# Side-chain substitutions in a nanobody against a Lachnospiraceae HD domain-containing protein

The site on this HD domain-containing protein posed a problem of mixed chemistry. Its largely helical surface interspersed nonpolar side chains with lysines and acidic residues, so a binder had to cover hydrophobic patches while accommodating charges of both signs.

Target sequence: MKNCITTCSKIQFDIMNPKSEDIKIEDIAHALSMIVRANGQYPEFFSVGQHCIQCAKEAMIRHYVPEVSLACLLHDASEAYISDVSSGAKKYMTMYLQIENQIQGMVYKKYLGEVPMGEASVLVQGIDDACYYYELKHFMDIETQPQEPMILGDASYEFQPFEDVEKEFLKIFNQLMAEINTTKLGNPYTVKDKSAKLDVKFKNV

Starting nanobody: QVQLQESGGGLVQAGGSLRLSCAVSGIPANTYRVYWYRQAPGKQRELVAIINSDGNTAYADSAKGRFTISRDNTKNTVYLQMDNLKPEDTAVYYCNARFKHDQYWGQGTQVTVSS

Computed backbone of the complex, before any changes:
């Protein structure tokens, strides 16, 4: 059990040498539904799972391609294995960041075939920033940037039972994977160049 | 405190080259992503290039094949090599470092390409 976490599906997941076959979306959905945001400092419980669902739904409402929406859903998936650490602390924890990037990169490669790059990464970051802004405004009455970012969806910040968050996470994951796989069957796009990853098609109004 | 200092801008003839530098302090190297943006007078700011903490890169269509973003983690510095410059590349160039939701901006460096 060196360097391992035992997942809820009873897999010995090696933190320092993760294997793609040991990554299970069910373990990710379960763990993220129970990991509190803001280290528990909000006046109410709000999970990493709820945050990820909100980000994916916003990408879907913006009509981003399903690959971007799935990247939004999965953008904090590494936290299922190594927990959430405040950004103020982890920016100085270089080994933690290396482990986080390795696990997150493997999750992305497993379900998307690649790590989001270029425009895809900008879209994911923009949604994460927008969701974060309104989350902090709601729970803590602070504005994290000088101008209100675009948001098209209506987020709920009410407590949701952990199992309902887990089910919703898996529902969205399965929907997006089905959409991605359908596209690949007819005219698959393969990654040939890091600068062209997730050739994003989106319909902004 | 995290601080960014751009340098390397200036006047250059069309077809020439410049190398921009973004010196970063206050955050360990290889932890942050860097974006290069540019803004010409009267135009909106546009993305030029990205380099991730792991060194992976991406480019806007206007930059592909002419510009190269790189990082030197021993100097905590990110570079933008700009080759075959055109008058339409004339702009103020900004580096933006990101870590999670934190953004850090430099003051910008002017690039002017004469015909």
């Amino acid at each position: 059990m060196k360097n391992c976490i035992t997942t809820c599906s009873k897999i010995q997941f090696d933190i320092m040498n993760p294997k793609s076959e040991d990554i299970k979306i069910e373990d990710i959905a379960h763990a993220l539904s129970m990991i509190v945001r803001a280290n528990g400092q909000y006046p109410e419980f709000f999970s990493v799972g709820q945050h990820c669902i909100q980000c994916a739904k916003e990408a879907m409402i913006r009509h981003y391609v399903p690959e971007v929406s799935l990247a939004c859903l999965l953008h904090d998936a590494s936290e299922a294995y190594i927990s959430d650490v405040s950004s103020g602390a982890k920016k100085y924890m270089t080994m933690y960041l290396q482990i986080e990037n390795q696990i997150q990169g493997m999750v992305y490669k497993k379900y998307l075939g690649e790590v989001p790059m270029g425009e895809a990464s900008v879209l994911v970051q923009g949604i994460d920033d927008a969701c974060y802004y309104y989350e902090l405004k709601h729970f803590m009455d602070i504005e994290t940037q000088p101008q209100e970012p675009m948001i098209l969806g209506d987020a709920s910040y009410e407590f949701q039972p952990f199992e309902d968050v887990e089910k919703e996470f898996l529902k969205i994951f399965n929907q997006l994977m089905a959409e991605i796989n359908t596209t690949k069957l007819g005219n698959p796009y393969t990654v040939k160049d890091k600068s062209a990853k997730l050739d994003v098609k989106f319909k902004n109004v | 405190q995290v601080q960014l200092q751009e340098s390397g801008g200036g006047l250059v003839q069309a077809g020439g080259s410049l190398r921009l530098s973004c010196a970063v302090s206050g955050i360990p190297a290889n932890t942050y992503r860097v974006y290069w943006y540019r803004q010409a007078p009267g135009k909106q700011r546009e993305l030029v290039a990205i380099i991730n903490s792991d060194g992976n890169t991406a480019y806007a269509d206007s930059a592909k094949g002419r510009f190269t973003i790189s990082r030197d983690n021993t100097k905590n510095t990110v570079y933008l090599q700009m080759d075959n410059l055109k008058p339409e590349d004339t702009a103020v160039y900004y580096c933006n470092a990101r870590f999670k939701h934190d953004q850090y901006w430099g003051q910008g460096t002017q690039v002017t390409v004469s015909s």

All structures and changes in binding came from computational prediction, not laboratory measurement. Numbering is sequential along each chain rather than by an antibody scheme. Each step substituted residues in the working design, the best nanobody so far, and was compared with it.

## 1. Position 31

Serine was placed at Thr31, a CDR1 residue resting against the target's Leu97. The variant was predicted to bind much more weakly. It had no reliable pose; threonine's methyl group may have supplied useful nonpolar contact.

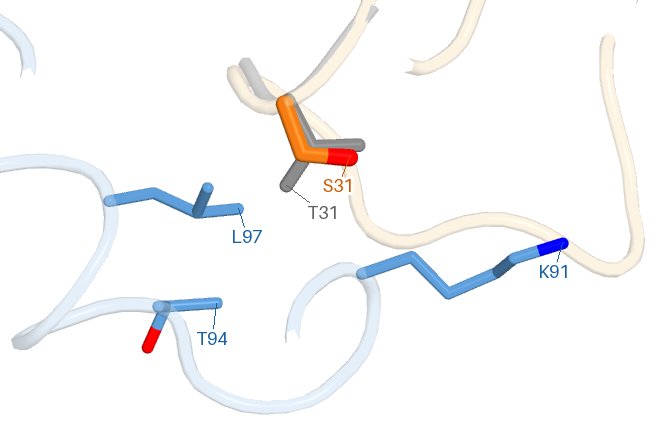
Serine in place of Thr31, overlaid on the earlier pose near target Lys91, Thr94 and Leu97 (old side chain gray, new orange, target blue). Each close-up shows one of several predicted models, with close polar atoms joined by dashes; the text goes by what most predictions agree on, which may be fewer bonds.

## 2. Positions 50 and 53

CDR2 received proline in place of Ile50, which grazed target Gly118 and Val122, and arginine in place of Ser53, which grazed target Asn101. Predicted binding was tighter, and this became the working design.

Pro50 lay against target Met117 and Gly118, while Arg53 formed a salt bridge with target Glu100 and a hydrogen bond to the Leu97 backbone. The pose shifted, bringing binder Tyr35 and Leu47 into the interface and loosening some contacts around target Lys91. Either substitution could have driven the gain.

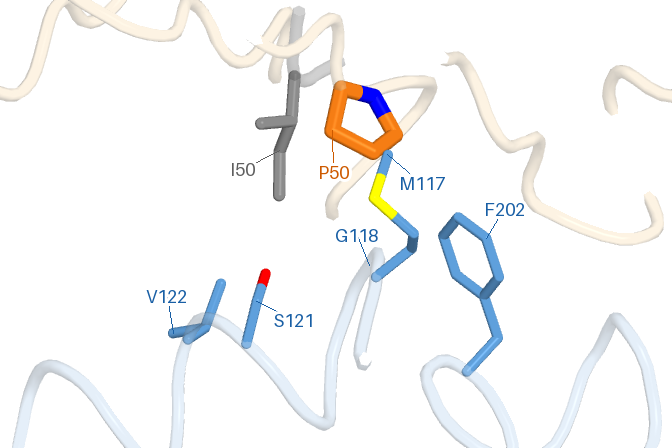
Proline in place of Ile50, near target Met117, Gly118, Ser121 and Val122.

## 3. Position 99

Threonine replaced Phe99, whose ring in CDR3 contacted target Ser87, Lys90, Lys91 and Leu97. The model predicted weaker binding. Thr99 only brushed target Lys91 and Gln125, and binder His101 lost its hydrogen bond to target Asp129. Threonine was probably too small to cover the leucine and the lysines' hydrocarbon stems.

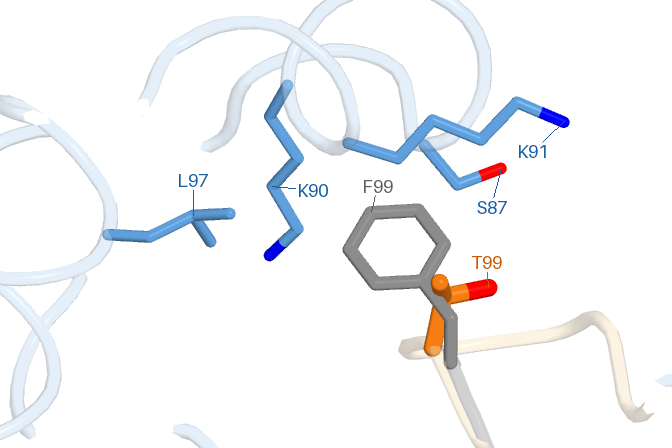
Threonine in place of Phe99, near target Ser87, Lys90, Lys91 and Leu97.

## 4. Positions 58 and 103

Glutamate replaced Ala58, a CDR2 residue touching target Met117, and aspartate replaced Gln103, a CDR3 residue without steady contact. Together they were predicted to bind much more weakly. No dependable pose emerged. A carboxylate beside methionine may have been unfavorable, but neither substitution was tested alone.

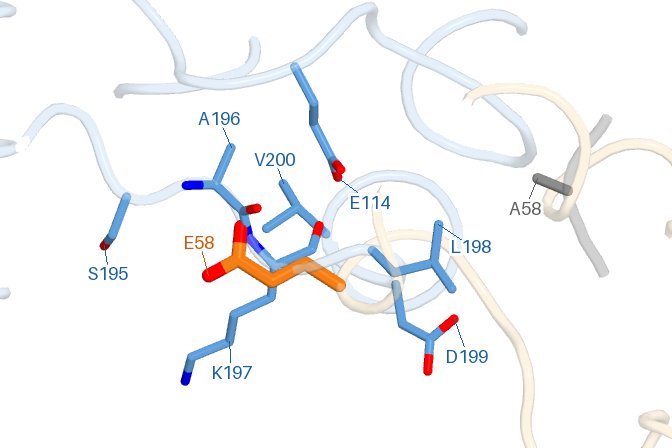
Glutamate in place of Ala58, overlaid on the earlier pose near target Glu114, Lys197 and Asp199.

## 5. Positions 59 and 99

Glutamate in place of Tyr59, which had no steady contact from CDR2, accompanied isoleucine in place of Phe99, the ring between target Lys90, Lys91 and Leu97. Predicted binding was far weaker. Glu59 remained unengaged, and Ile99 retained only target Lys91. As in step 3, losing the broad ring plausibly hurt, although Glu59 may have contributed.

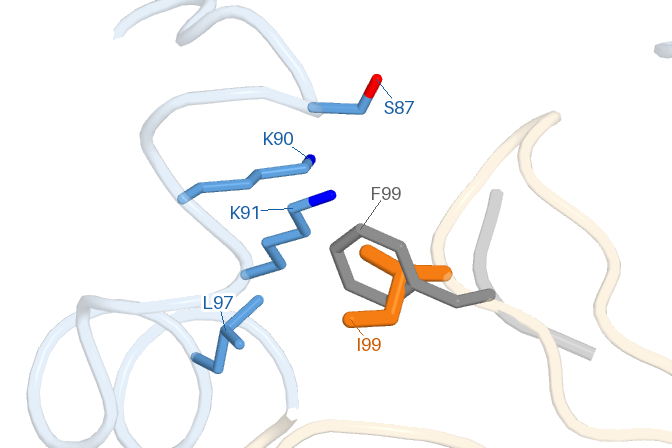
Isoleucine in place of Phe99, near target Ser87, Lys90, Lys91 and Leu97.

## 6. Position 101

Asparagine replaced the binder's His101, which lay against target Asp128 and Tyr132 and hydrogen-bonded to Asp129. This CDR3 variant was expected to bind much more weakly. Its placement was uncertain. An amide can form hydrogen bonds, but perhaps lacked the imidazole's reach and flat surface.

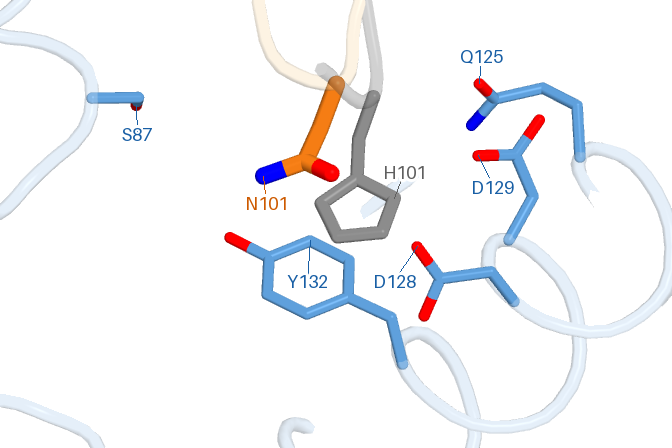
Asparagine in place of His101, overlaid on the earlier pose near target Asp128, Asp129 and Tyr132.

## 7. Position 56

Leucine was introduced at Asn56, a CDR2 residue only lightly touching target Met117. The variant was predicted to bind more tightly and became the working design. Leu56 nestled against target Val115 and Met117, and binder Asp54 gained contact with target Asn101. A hydrocarbon side chain probably suited this nonpolar loop better than an amide.

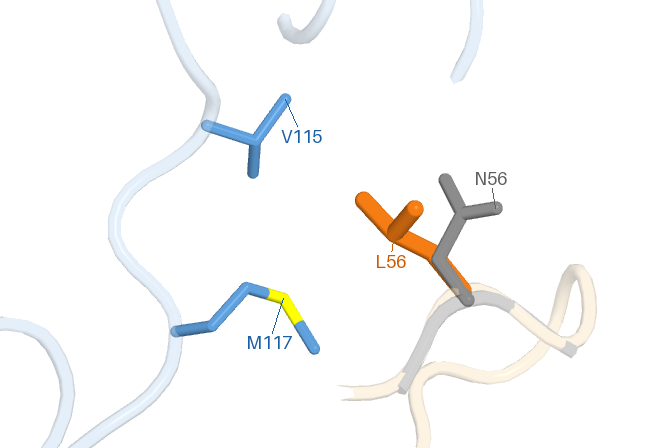
Leucine in place of Asn56, near target Val115 and Met117.

## 8. Position 56

Tyrosine was tried in place of Leu56, the partner of target Val115 and Met117. Much weaker binding was predicted. The pose moved, Tyr56 merely skimmed Met117, and binder Ala58 lost that methionine. The long, rigid ring apparently could not fit where leucine had.

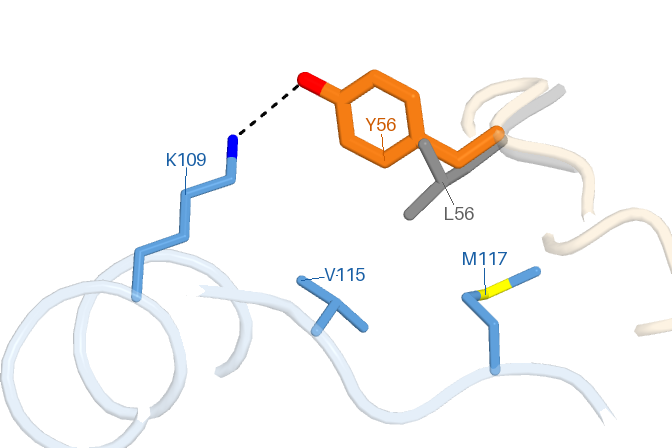
Tyrosine in place of Leu56, near target Lys109, Val115 and Met117.

## 9. Positions 54 and 98

Glycine replaced CDR2's Asp54, which hydrogen-bonded to target Asn101. Tyrosine replaced CDR3's Arg98, which touched target Gln125 and formed a salt bridge with Asp129. The pair was predicted to bind far more weakly, and no credible pose was found. Losing the charge pair was a plausible cause, inseparable here from the effects of glycine.

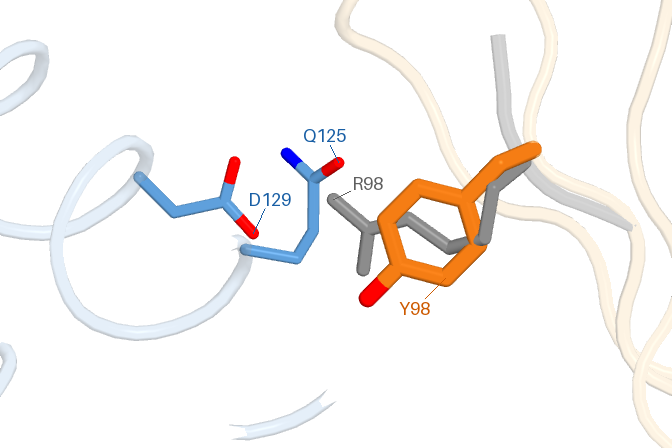
Tyrosine in place of Arg98, overlaid on the earlier pose near target Gln125 and Asp129.

## 10. Position 101

Tyrosine took the place of binder His101, the contact for target Asp128, Asp129 and Tyr132. Modelled binding was much weaker, and the pose was unresolved. Since a smaller amide and a larger ring both fared poorly, histidine's particular size and hydrogen-bond geometry probably mattered.

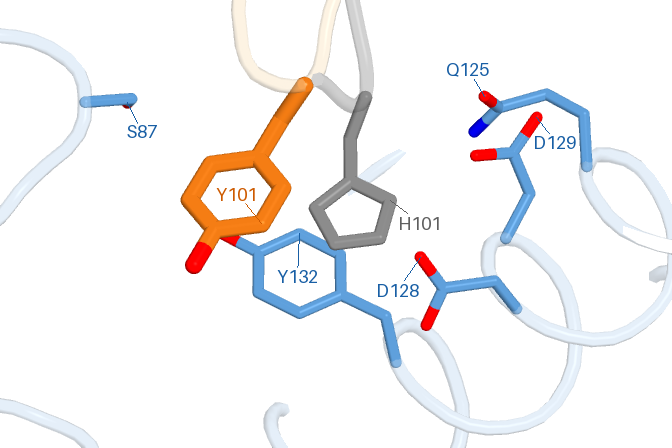
Tyrosine in place of His101, overlaid on the earlier pose near target Asp128, Asp129 and Tyr132.

## 11. Position 58

Tyrosine replaced Ala58, next to target Met117. Predicted binding was essentially unchanged, so alanine stayed. Tyr58 reached both Met117 and Gly118 of the target, suggesting room for bulk but little reward for it.

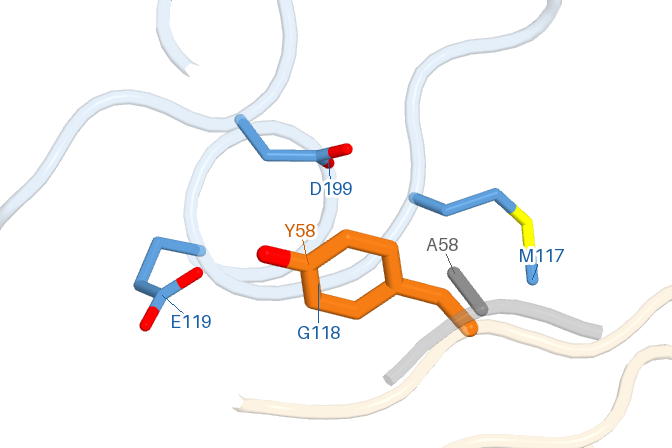
Tyrosine in place of Ala58, near target Met117, Gly118 and Glu119.

## 12. Positions 31 and 56

Valine in place of Thr31, which touched target Leu97, was combined with tyrosine in place of Leu56, which touched target Val115 and Met117. The combination was predicted to bind much more weakly. In a shifted pose, Val31 lacked steady contact and Tyr56 moved to target Gly118, Glu119 and Val122. Tyr56 alone had caused a large loss, so valine's effect remained unknown.

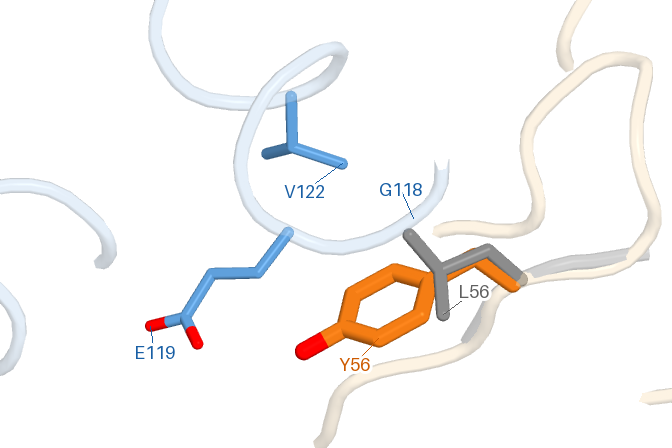
Tyrosine in place of Leu56, with the old binder overlaid on the new pose, near target Gly118, Glu119 and Val122.

## 13. Position 53

Threonine replaced Arg53, which contacted target Leu97 and Asn101 and paired with Glu100. The variant was predicted to bind about as tightly, and arginine was retained. Thr53 only grazed target Asn101. The salt bridge may have contributed little beyond the cost of stripping water from its charges.

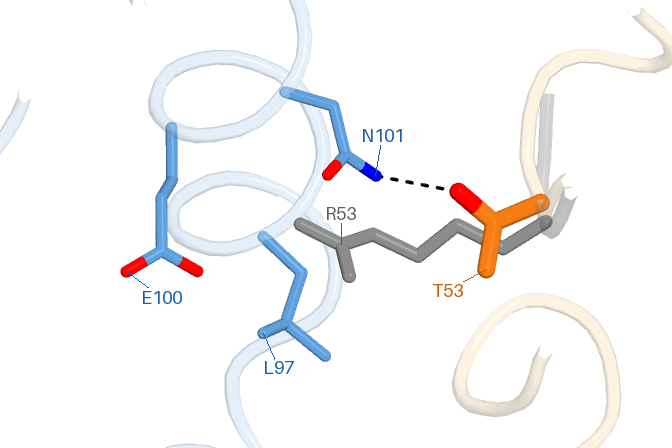
Threonine in place of Arg53, near target Leu97, Glu100 and Asn101.

## 14. Position 53

Alanine was substituted for the same Arg53, the partner of target Leu97, Glu100 and Asn101. Predicted binding again hardly changed, and the working design stood. Ala53 made little contact, and binder Asp54 lost its hydrogen bond to target Asn101. Both interactions thus appeared dispensable, pointing indirectly to Pro50 as the source of the gain in step 2.

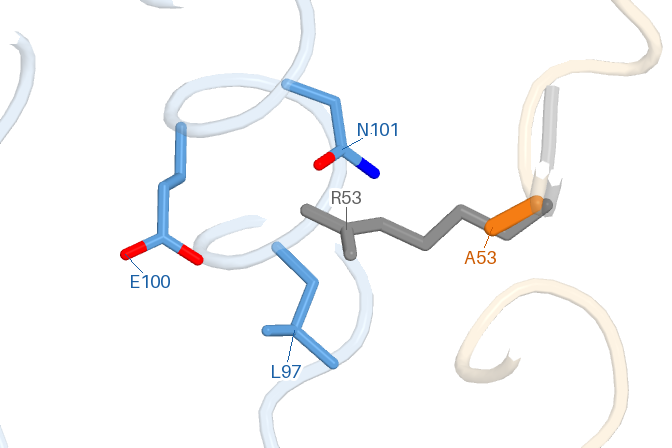
Alanine in place of Arg53, near target Leu97, Glu100 and Asn101.

## 15. Position 100

Arginine replaced CDR3's Lys100, which touched target Ser87, sat close to the like charge of Lys90 and made a backbone hydrogen bond with Gln125. The prediction was for much weaker binding. Arg100 kept those interactions, although the pose shifted and binder Asp54 lost some contact with target Asn101. The contacts did not explain so large a loss.

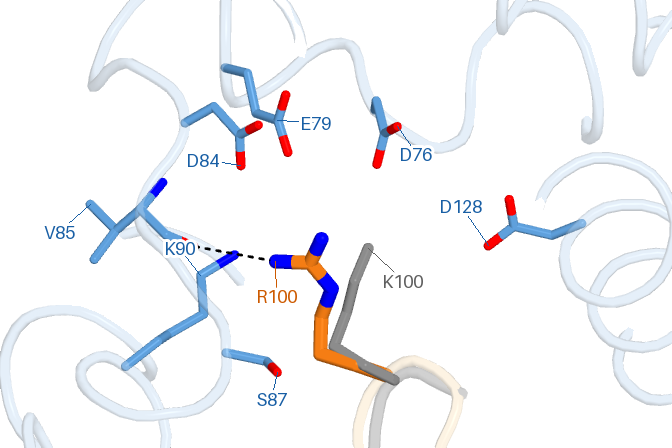
Arginine in place of Lys100, near target Asp76, Ser87, Lys90 and Asp128.

## 16. Positions 27 and 35

CDR1 received valine in place of Ile27, which touched target Lys91, and arginine in place of Tyr35, which hydrogen-bonded to target Ser121 and rested on Val122. This variant was predicted to bind far more weakly. It could not be placed reliably. A charge beside Val122 may have been costly, as may the shorter side chain at 27.

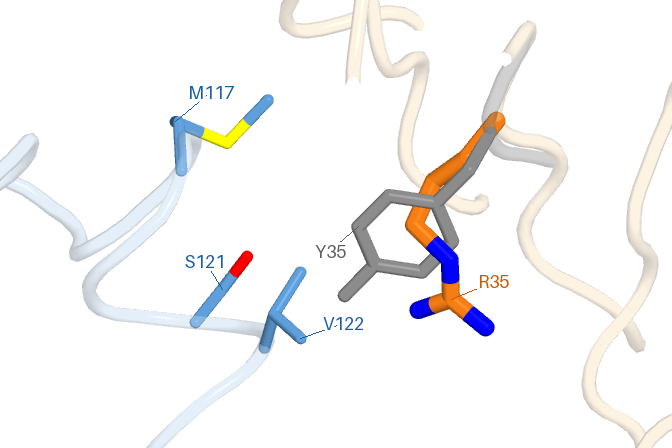
Arginine in place of Tyr35, overlaid on the earlier pose near target Met117, Ser121 and Val122.

## 17. Position 35

Glutamate alone replaced Tyr35, the contact for target Ser121 and Val122. Weaker binding was predicted. Glu35 lost the hydrogen bond and scarcely reached Val122. Tyrosine probably served both neighbors, offering a hydroxyl to the serine and a ring to the valine.

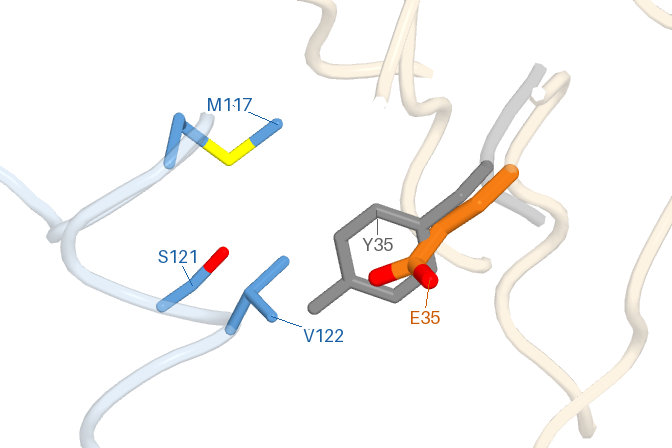
Glutamate in place of Tyr35, near target Met117, Ser121 and Val122.

## What the predictions favored

The best design came from step 7. It carried Pro50, Arg53 and Leu56 and was predicted to bind much more tightly than the starting nanobody, with a confidently modelled interface.

Final nanobody: QVQLQESGGGLVQAGGSLRLSCAVSGIPANTYRVYWYRQAPGKQRELVAPINRDGLTAYADSAKGRFTISRDNTKNTVYLQMDNLKPEDTAVYYCNARFKHDQYWGQGTQVTVSS

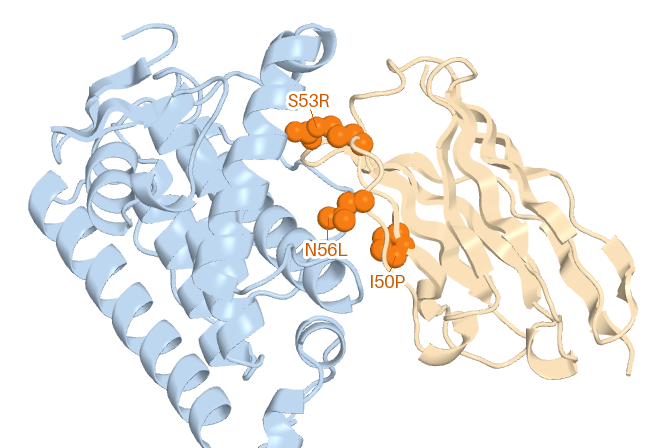
The final complex, with the target pale blue, the binder pale orange and side chains differing from the start as orange spheres.

The predictions favored moderately sized nonpolar side chains against the target's Val115–Gly118 loop: leucine at binder position 56 and probably proline at 50. Elsewhere they favored Tyr35 against target Ser121 and Val122, Thr31 against target Leu97, and the broad Phe99 ring across target Lys90, Lys91 and Leu97. In CDR3 they also preferred Lys100 and, beside target Asp128, Asp129 and Tyr132, histidine at 101. Arg98 probably helped by pairing with target Asp129, though it was never varied alone.

Binder position 53 tolerated small side chains, and 58 tolerated tyrosine. The predictions argued against tyrosine at 56, a charge at 35, smaller residues at 99, and even conservative substitutions at 31, 100 and 101.